# Swapping side chains in an antibody against a phage tail protein

Target, a phage tail protein: MRHLAIGDKVFAVSSDTPLTSFERRSSGSWNEVGLIGSARSEKVGRPLDFINISCKWLRDSAFDNVDDLRKMIDVPQQVSDGQGRNLGRWTIKSISEKRSAFINNGKAMVTNLDLGLQEYRGES

Starting antibody Fv, with its heavy (HC) and light (LC) chains each numbered sequentially: VH: QITLKESGPTLVKPTQTLTLTCTVSGFSVKSKQMNWIRQPPGKALEWLGVIHGSIPPHYNAAFMSRLTITKDNSKNQVVLTMNNMDPVDTATYYCARGSGLRGTWAMGYWGQGTLVTVSS VL: DIQMTQSPSSLSASVGDRVTITCKASQDINEFLAWYQQKPGKAPKLLIYDASTRLTGVPDRFSGSGYGTDFTFTISSLQPEDIATYFCQQQNQVPLTFGQGTKLEIK

Every structure and outcome here is a computed view of the interface, with nothing measured in a lab.

## HC Ser31 to Arg, Lys32 to Glu and Trp105 to Val

Problem: HC Ser31 grazes target Asp8, and HC Lys32 forms a salt bridge with it. HC Trp105 lies across target Gln78, Ser80, Gly84, Arg85 and Asn86. Do these swaps weaken predicted binding?

Solution: Yes, they do, and the starting design remains the parent. No reliable pose emerges. Charge repulsion at Asp8 and loss of the broad ring are both plausible causes.

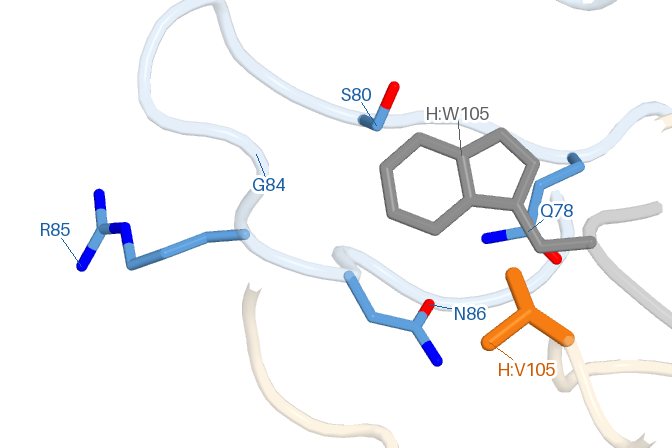
HC Trp105 to Val (old side chain gray, new orange) beside target Gln78, Ser80 and Asn86 (blue). Each close-up shows one of several predicted models, with close polar atoms joined by dashes; some don't hold up in repeat predictions, and the text doesn't count them.

## HC Ser54 to Asn and Leu101 to Pro

Problem: HC Ser54 has no consistent contact, while HC Leu101 rests against target Val75. Would these swaps tighten or loosen the modelled grip?

Solution: Tighten it, so this variant becomes the parent. HC Asn54 only brushes target Ser14 and Ser15, and HC Pro101 has no steady partner. HC Ile55 trades target Arg2 for His3, and backbone hydrogen bonds to target Arg2 and Asp8 disappear. These contacts do not explain the gain.

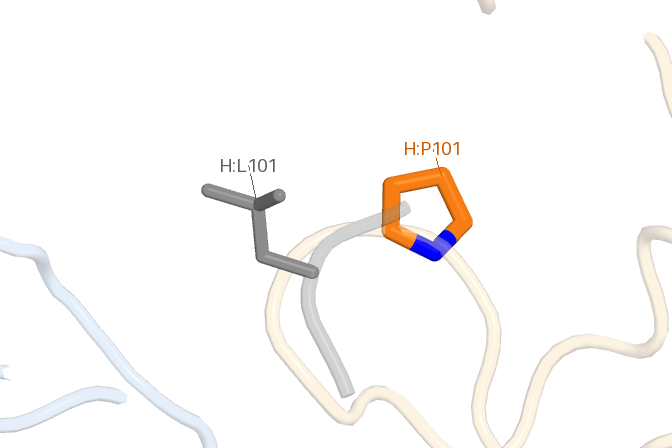
HC Leu101 to Pro, with the old binder laid onto the new pose.

## HC Ser31 to Asp, His52 to Tyr and Trp105 to Asn

Problem: HC Ser31 skims target Asp8. HC His52 hydrogen-bonds to Asp8's backbone and touches target Val10, while HC Trp105 covers the patch around target Ser80. If built, would this variant outbind the parent?

Solution: Probably not; it is predicted to fall far short, with no dependable pose. An acid near Asp8, crowding by tyrosine or the missing tryptophan could each contribute.

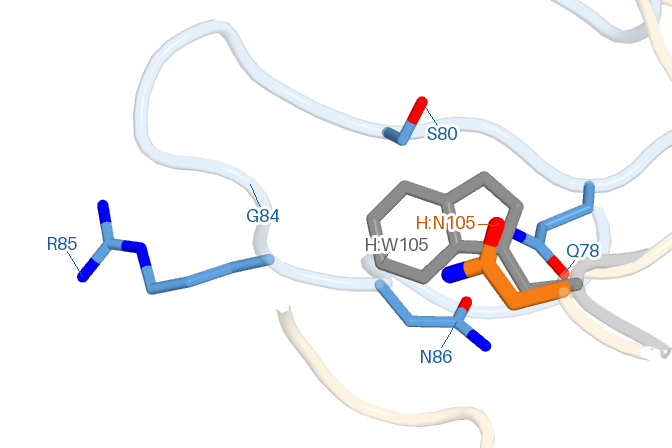
HC Trp105 to Asn, laid onto the parent's pose beside target Gln78, Ser80 and Asn86.

## HC Ile55 to Gly and LC Phe32 to Trp

Problem: HC Ile55 touches target His3 and Val10, and LC Phe32 sits against target Asn86 and Gly88. Can these swaps be regarded as beneficial?

Solution: No, they are predicted to be inconsequential, and the parent stays. HC Gly55 keeps only faint contact, while LC Trp32 also reaches target Arg89. Either both matter little or their effects cancel.

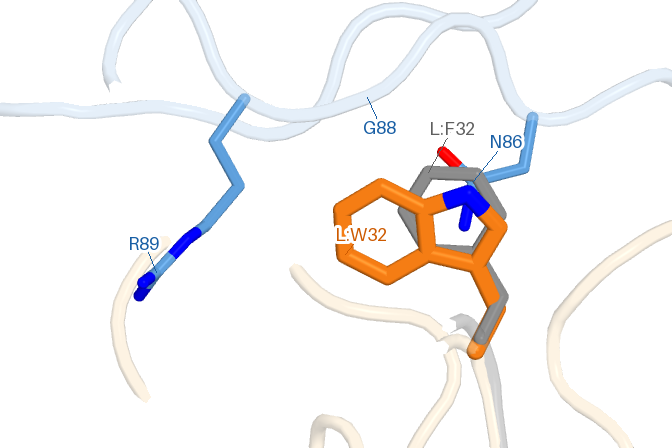
LC Phe32 to Trp beside target Asn86, Gly88 and Arg89.

## HC Trp105 to Asn and LC Phe32 to Trp

Problem: Both original rings touch target Asn86, and HC Trp105 stretches across to target Gln78. Should this pair go into affinity maturation?

Solution: No; it is predicted to undermine binding badly. HC Asn105 hydrogen-bonds to Gln78 but abandons the rest of the patch. LC Trp32 keeps phenylalanine's contacts, so lost coverage at HC position 105 is the likelier cause.

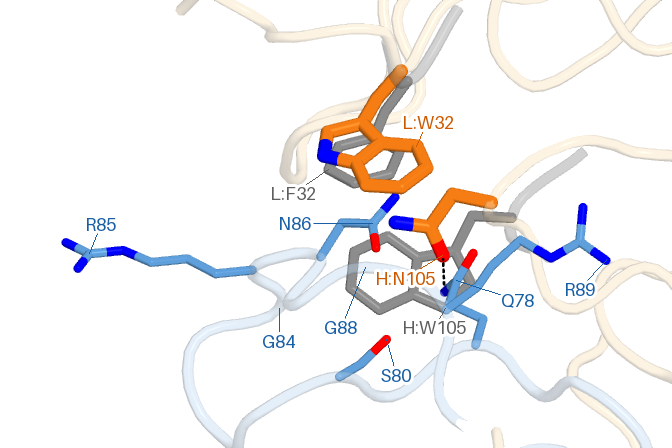
HC Trp105 to Asn and LC Phe32 to Trp beside target Gln78, Asn86 and Gly88.

## HC Asn54 to Thr

Problem: HC Asn54 lightly touches target Ser14 and Ser15. Does threonine weaken binding?

Solution: No, predicted binding looks unaffected, and asparagine stays. HC Thr54 brushes Ser15, and HC Gln33 regains a backbone hydrogen bond to target Asp8. Either small polar residue seems to suit this marginal contact.

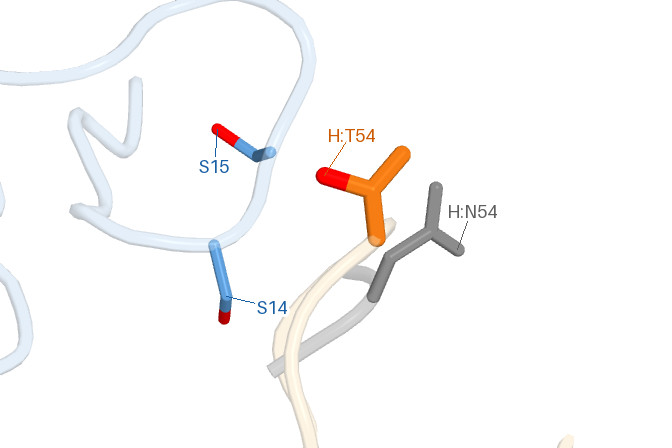
HC Asn54 to Thr beside target Ser14 and Ser15.

## HC Arg102 to Glu, HC Trp105 to His and LC Val94 to Tyr

Problem: HC Arg102 sits near the like-charged target Arg89, HC Trp105 covers its patch, and LC Val94 bonds backbone to backbone with target Gly84. Would these swaps tighten or loosen the modelled grip?

Solution: Neither, likely, so the parent stands. The charge conflict disappears, and Arg89 gains contacts with LC Tyr49 and Thr53. HC His105 covers less surface but hydrogen-bonds to target Gly7, Gln78 and Ser80. LC Tyr94 still touches Gly84 but loses the backbone bond. Gains and losses may balance.

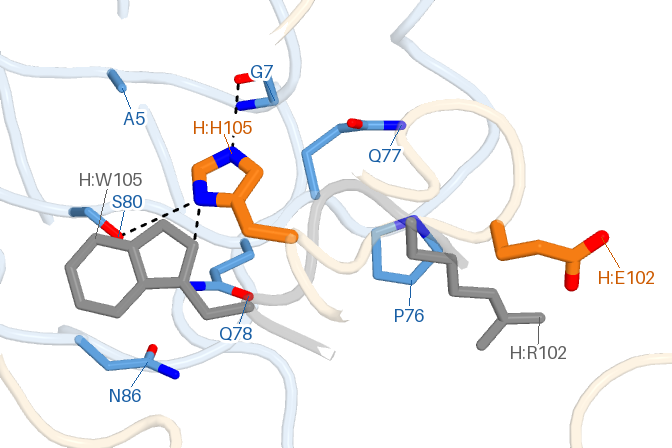
HC Trp105 to His and Arg102 to Glu beside target Gly7, Gln78 and Ser80.

## HC His52 to Val and LC Asn92 to Thr

Problem: HC His52 hydrogen-bonds to target Asp8 and leans on target Val10. LC Asn92 pairs backbones with target Asn86. Assuming this variant were built, would it beat the parent?

Solution: Probably not; its predicted binding is far worse, and its pose is uncertain. Valine cannot supply histidine's side-chain hydrogen bond, and branched threonine might distort the backbone pairing, but neither effect is isolated.

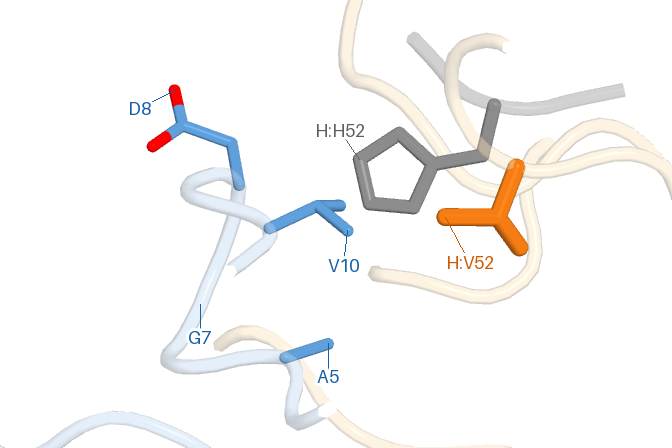
HC His52 to Val beside target Gly7, Asp8 and Val10.

## HC Trp105 to Tyr, LC Gln93 to Arg and LC Val94 to Gln

Problem: HC Trp105 contacts the target from Gln78 across to Asn86, LC Gln93 touches target Arg85, and LC Val94 pairs with target Gly84. Can this trio be considered beneficial?

Solution: Yes, predicted binding improves, and all three swaps enter the parent. HC Tyr105 keeps much of the packing and adds a hydrogen bond to Gly84's backbone. LC Gln94 preserves valine's contacts, and LC Arg93 lies against Arg85 despite their like charges. A ring bearing a hydroxyl may suit this polar patch, though no single swap can take the credit.

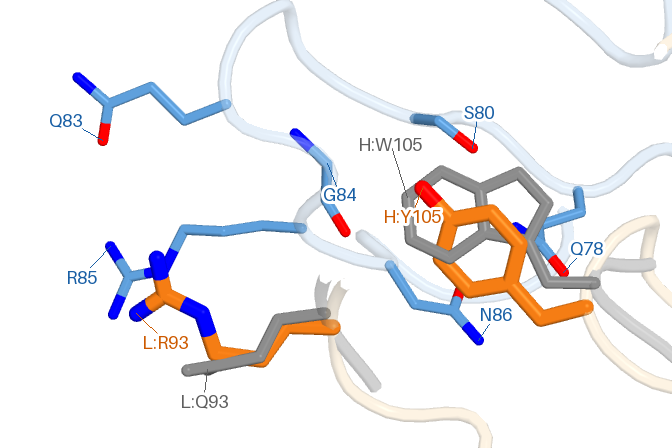
HC Trp105 to Tyr and LC Gln93 to Arg beside target Gln78, Gly84 and Arg85.

## HC Thr104 to Tyr and LC Asp50 to Asn

Problem: HC Thr104 touches target Gly7 and hydrogen-bonds to target Gln78 through backbone and side chain. LC Asp50 forms a salt bridge with target Arg89. Do these swaps belong in affinity maturation?

Solution: No; predicted binding drops sharply. HC Tyr104 reaches target Ser80 but loses the Gln78 hydrogen bonds, and HC Tyr105 lets go of Gln78. LC Asn50 merely grazes Arg89. Added bulk may displace the HC loop, compounding the lost salt bridge.

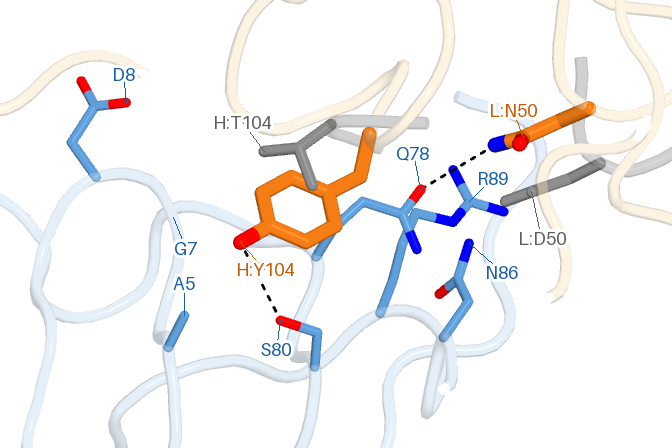
HC Thr104 to Tyr and LC Asp50 to Asn beside target Gln78, Ser80 and Arg89.

## HC Arg102 to Gln and LC Asp50 to Ile

Problem: HC Arg102 just reaches target Arg89, the salt-bridge partner of LC Asp50. Does removing both binder charges weaken predicted binding?

Solution: Yes, it does. HC Gln102 finds no stable contact, LC Ile50 touches Arg89 without answering its charge, and HC Gln33 and Thr104 lose contacts with target Gly7. Both variants lacking LC Asp50 fare worse, which suggests the acid matters, although each carries another swap.

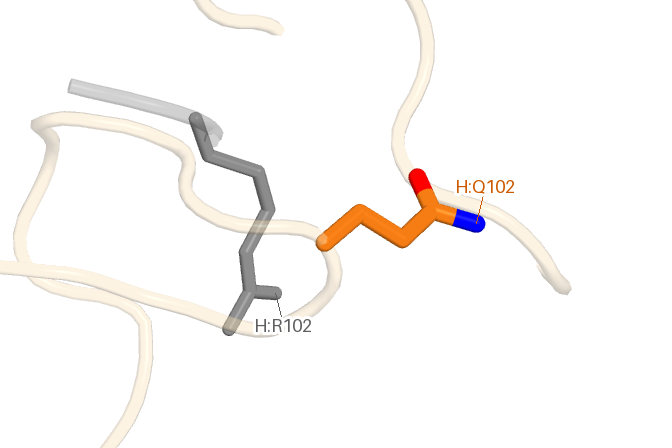
HC Arg102 to Gln, with the old binder laid onto the new pose.

## LC Gln94 to Gly

Problem: LC Gln94 nestles against target Gly84, their backbones hydrogen-bonded. Would glycine tighten or loosen the modelled grip?

Solution: Loosen it greatly, leaving no trustworthy pose. Valine, tyrosine and glutamine all appear tolerated here, so having a side chain may matter more than its identity. Glycine probably makes the loop too flexible.

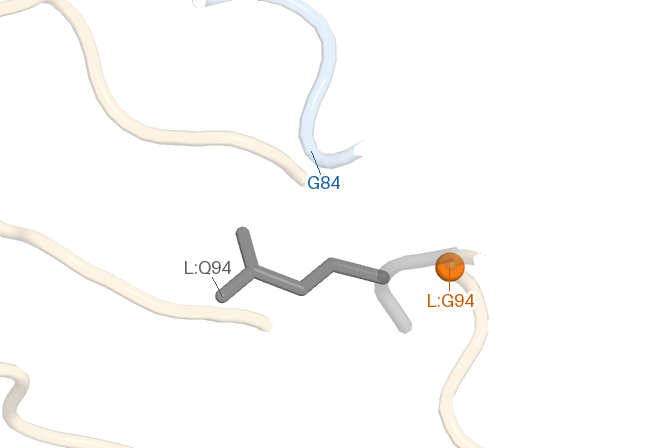
LC Gln94 to Gly beside target Gly84.

## HC Tyr105 to Asn and LC Phe32 to Trp

Problem: HC Tyr105 spans target Gln78, Gly84 and Asn86, while LC Phe32 meets target Asn86 and Gly88. Would this variant, once built, outbind the parent?

Solution: Probably not; it is expected to fall far short. HC Asn105 holds only Gln78, though LC Trp32 adds contact with target Arg89. Again, asparagine seems too short to replace a ring.

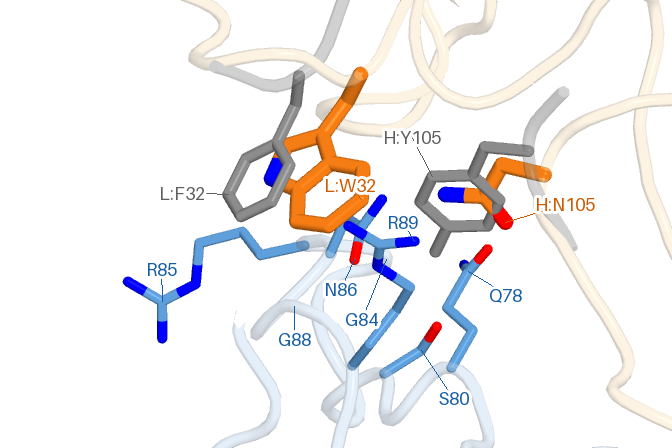
HC Tyr105 to Asn and LC Phe32 to Trp beside target Gln78, Asn86 and Arg89.

## LC Phe32 to Thr

Problem: The ring of LC Phe32 rests on target Asn86 and Gly88. Can threonine be regarded as beneficial?

Solution: No, it is predicted to be strongly detrimental. LC Thr32 scarcely reaches Asn86 and loses Gly88, while HC Gln33 loses its hydrogen bond to target Gly7. Glycine leaves the target's backbone exposed, and a broad ring probably covers it much better.

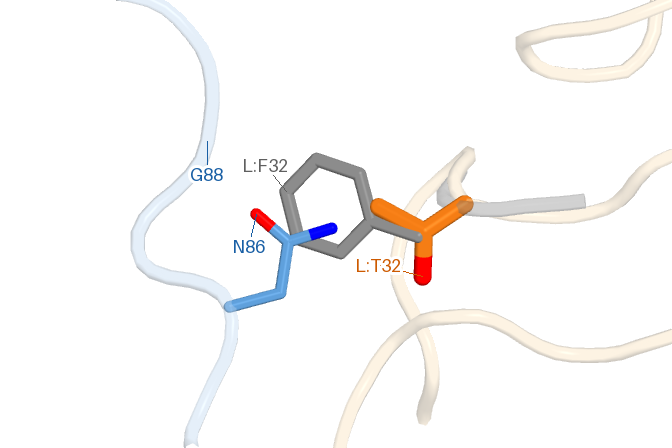
LC Phe32 to Thr beside target Asn86 and Gly88.

## HC Ile55 to Thr

Problem: HC Ile55 sits against target His3. Does threonine weaken predicted binding?

Solution: No, it strengthens it, and the swap is kept. HC Thr55 rests against target Arg2 instead, and HC Arg102 settles against target Arg89. A smaller, polar side chain may suit this polar edge while retaining packing that glycine cannot offer.

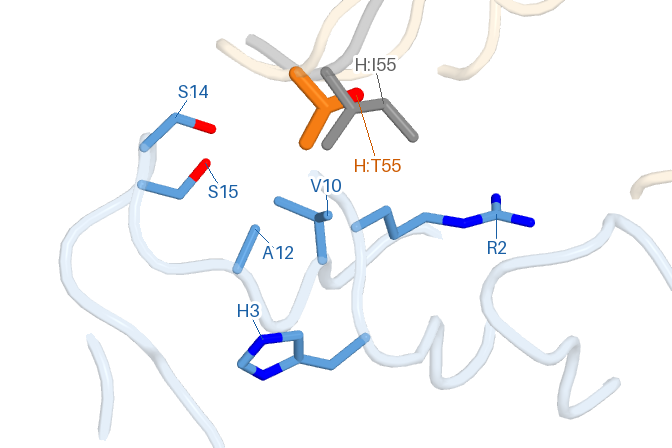
HC Ile55 to Thr beside target Arg2, His3 and Val10.

## HC Lys32 to Leu and LC Asn92 to Leu

Problem: HC Lys32 forms a salt bridge with target Asp8, and LC Asn92 pairs backbones with target Asn86. Would leucines tighten or loosen the modelled grip?

Solution: Loosen it, so the parent stays. HC Leu32 has no lasting contact. LC Leu92 keeps the backbone bond and touches target Arg85, whose charge now lies close to that of LC Arg93. The lost salt bridge is the likeliest cause, though repulsion may contribute.

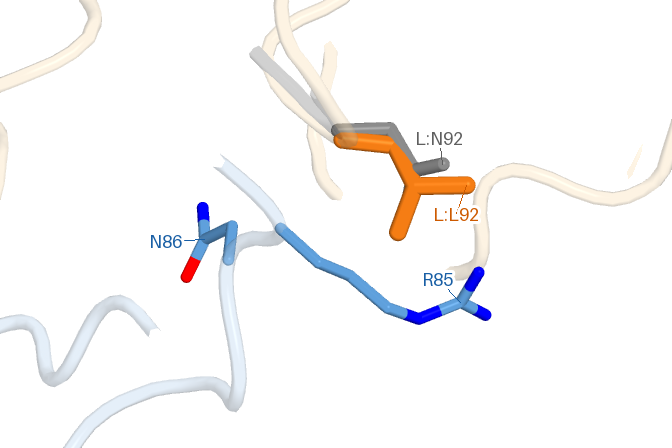
LC Asn92 to Leu beside target Arg85 and Asn86.

## What this target wants

The best design carries HC Ser54 to Asn, Ile55 to Thr, Leu101 to Pro and Trp105 to Tyr, with LC Gln93 to Arg and Val94 to Gln. It is predicted to bind far better than the start, with a confidently modelled interface.

Final sequence: VH: QITLKESGPTLVKPTQTLTLTCTVSGFSVKSKQMNWIRQPPGKALEWLGVIHGNTPPHYNAAFMSRLTITKDNSKNQVVLTMNNMDPVDTATYYCARGSGPRGTYAMGYWGQGTLVTVSS VL: DIQMTQSPSSLSASVGDRVTITCKASQDINEFLAWYQQKPGKAPKLLIYDASTRLTGVPDRFSGSGYGTDFTFTISSLQPEDIATYFCQQQNRQPLTFGQGTKLEIK

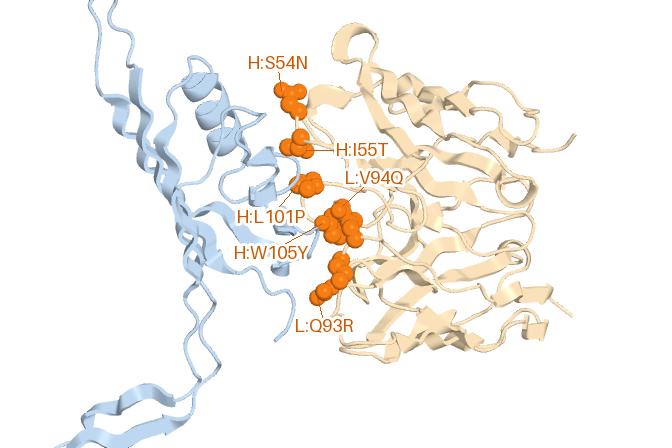
The final complex, with the target pale blue, the binder pale orange and the changed side chains as orange spheres.

The predictions favor aromatic rings over the target's polar, glycine-rich patch. HC Tyr105 spans target Gln78, Gly84 and Asn86, and LC Phe32 covers target Asn86 and Gly88. Compact HC Thr104 hydrogen-bonds to Gln78, while LC positions 92 and 94 pair backbones with Asn86 and Gly84.

Around that core, they favor opposite charges, with HC Lys32 facing target Asp8 and LC Asp50 facing target Arg89. They also favor a hydrogen-bonding histidine at HC position 52 and a small polar threonine at HC position 55.

Single swaps argue against glycine at LC position 94 and against shrinking LC Phe32 to threonine. Combined swaps suggest, less directly, avoiding a small nonaromatic residue at HC position 105, bulk at HC position 104, replacement of HC His52 and loss of either salt bridge.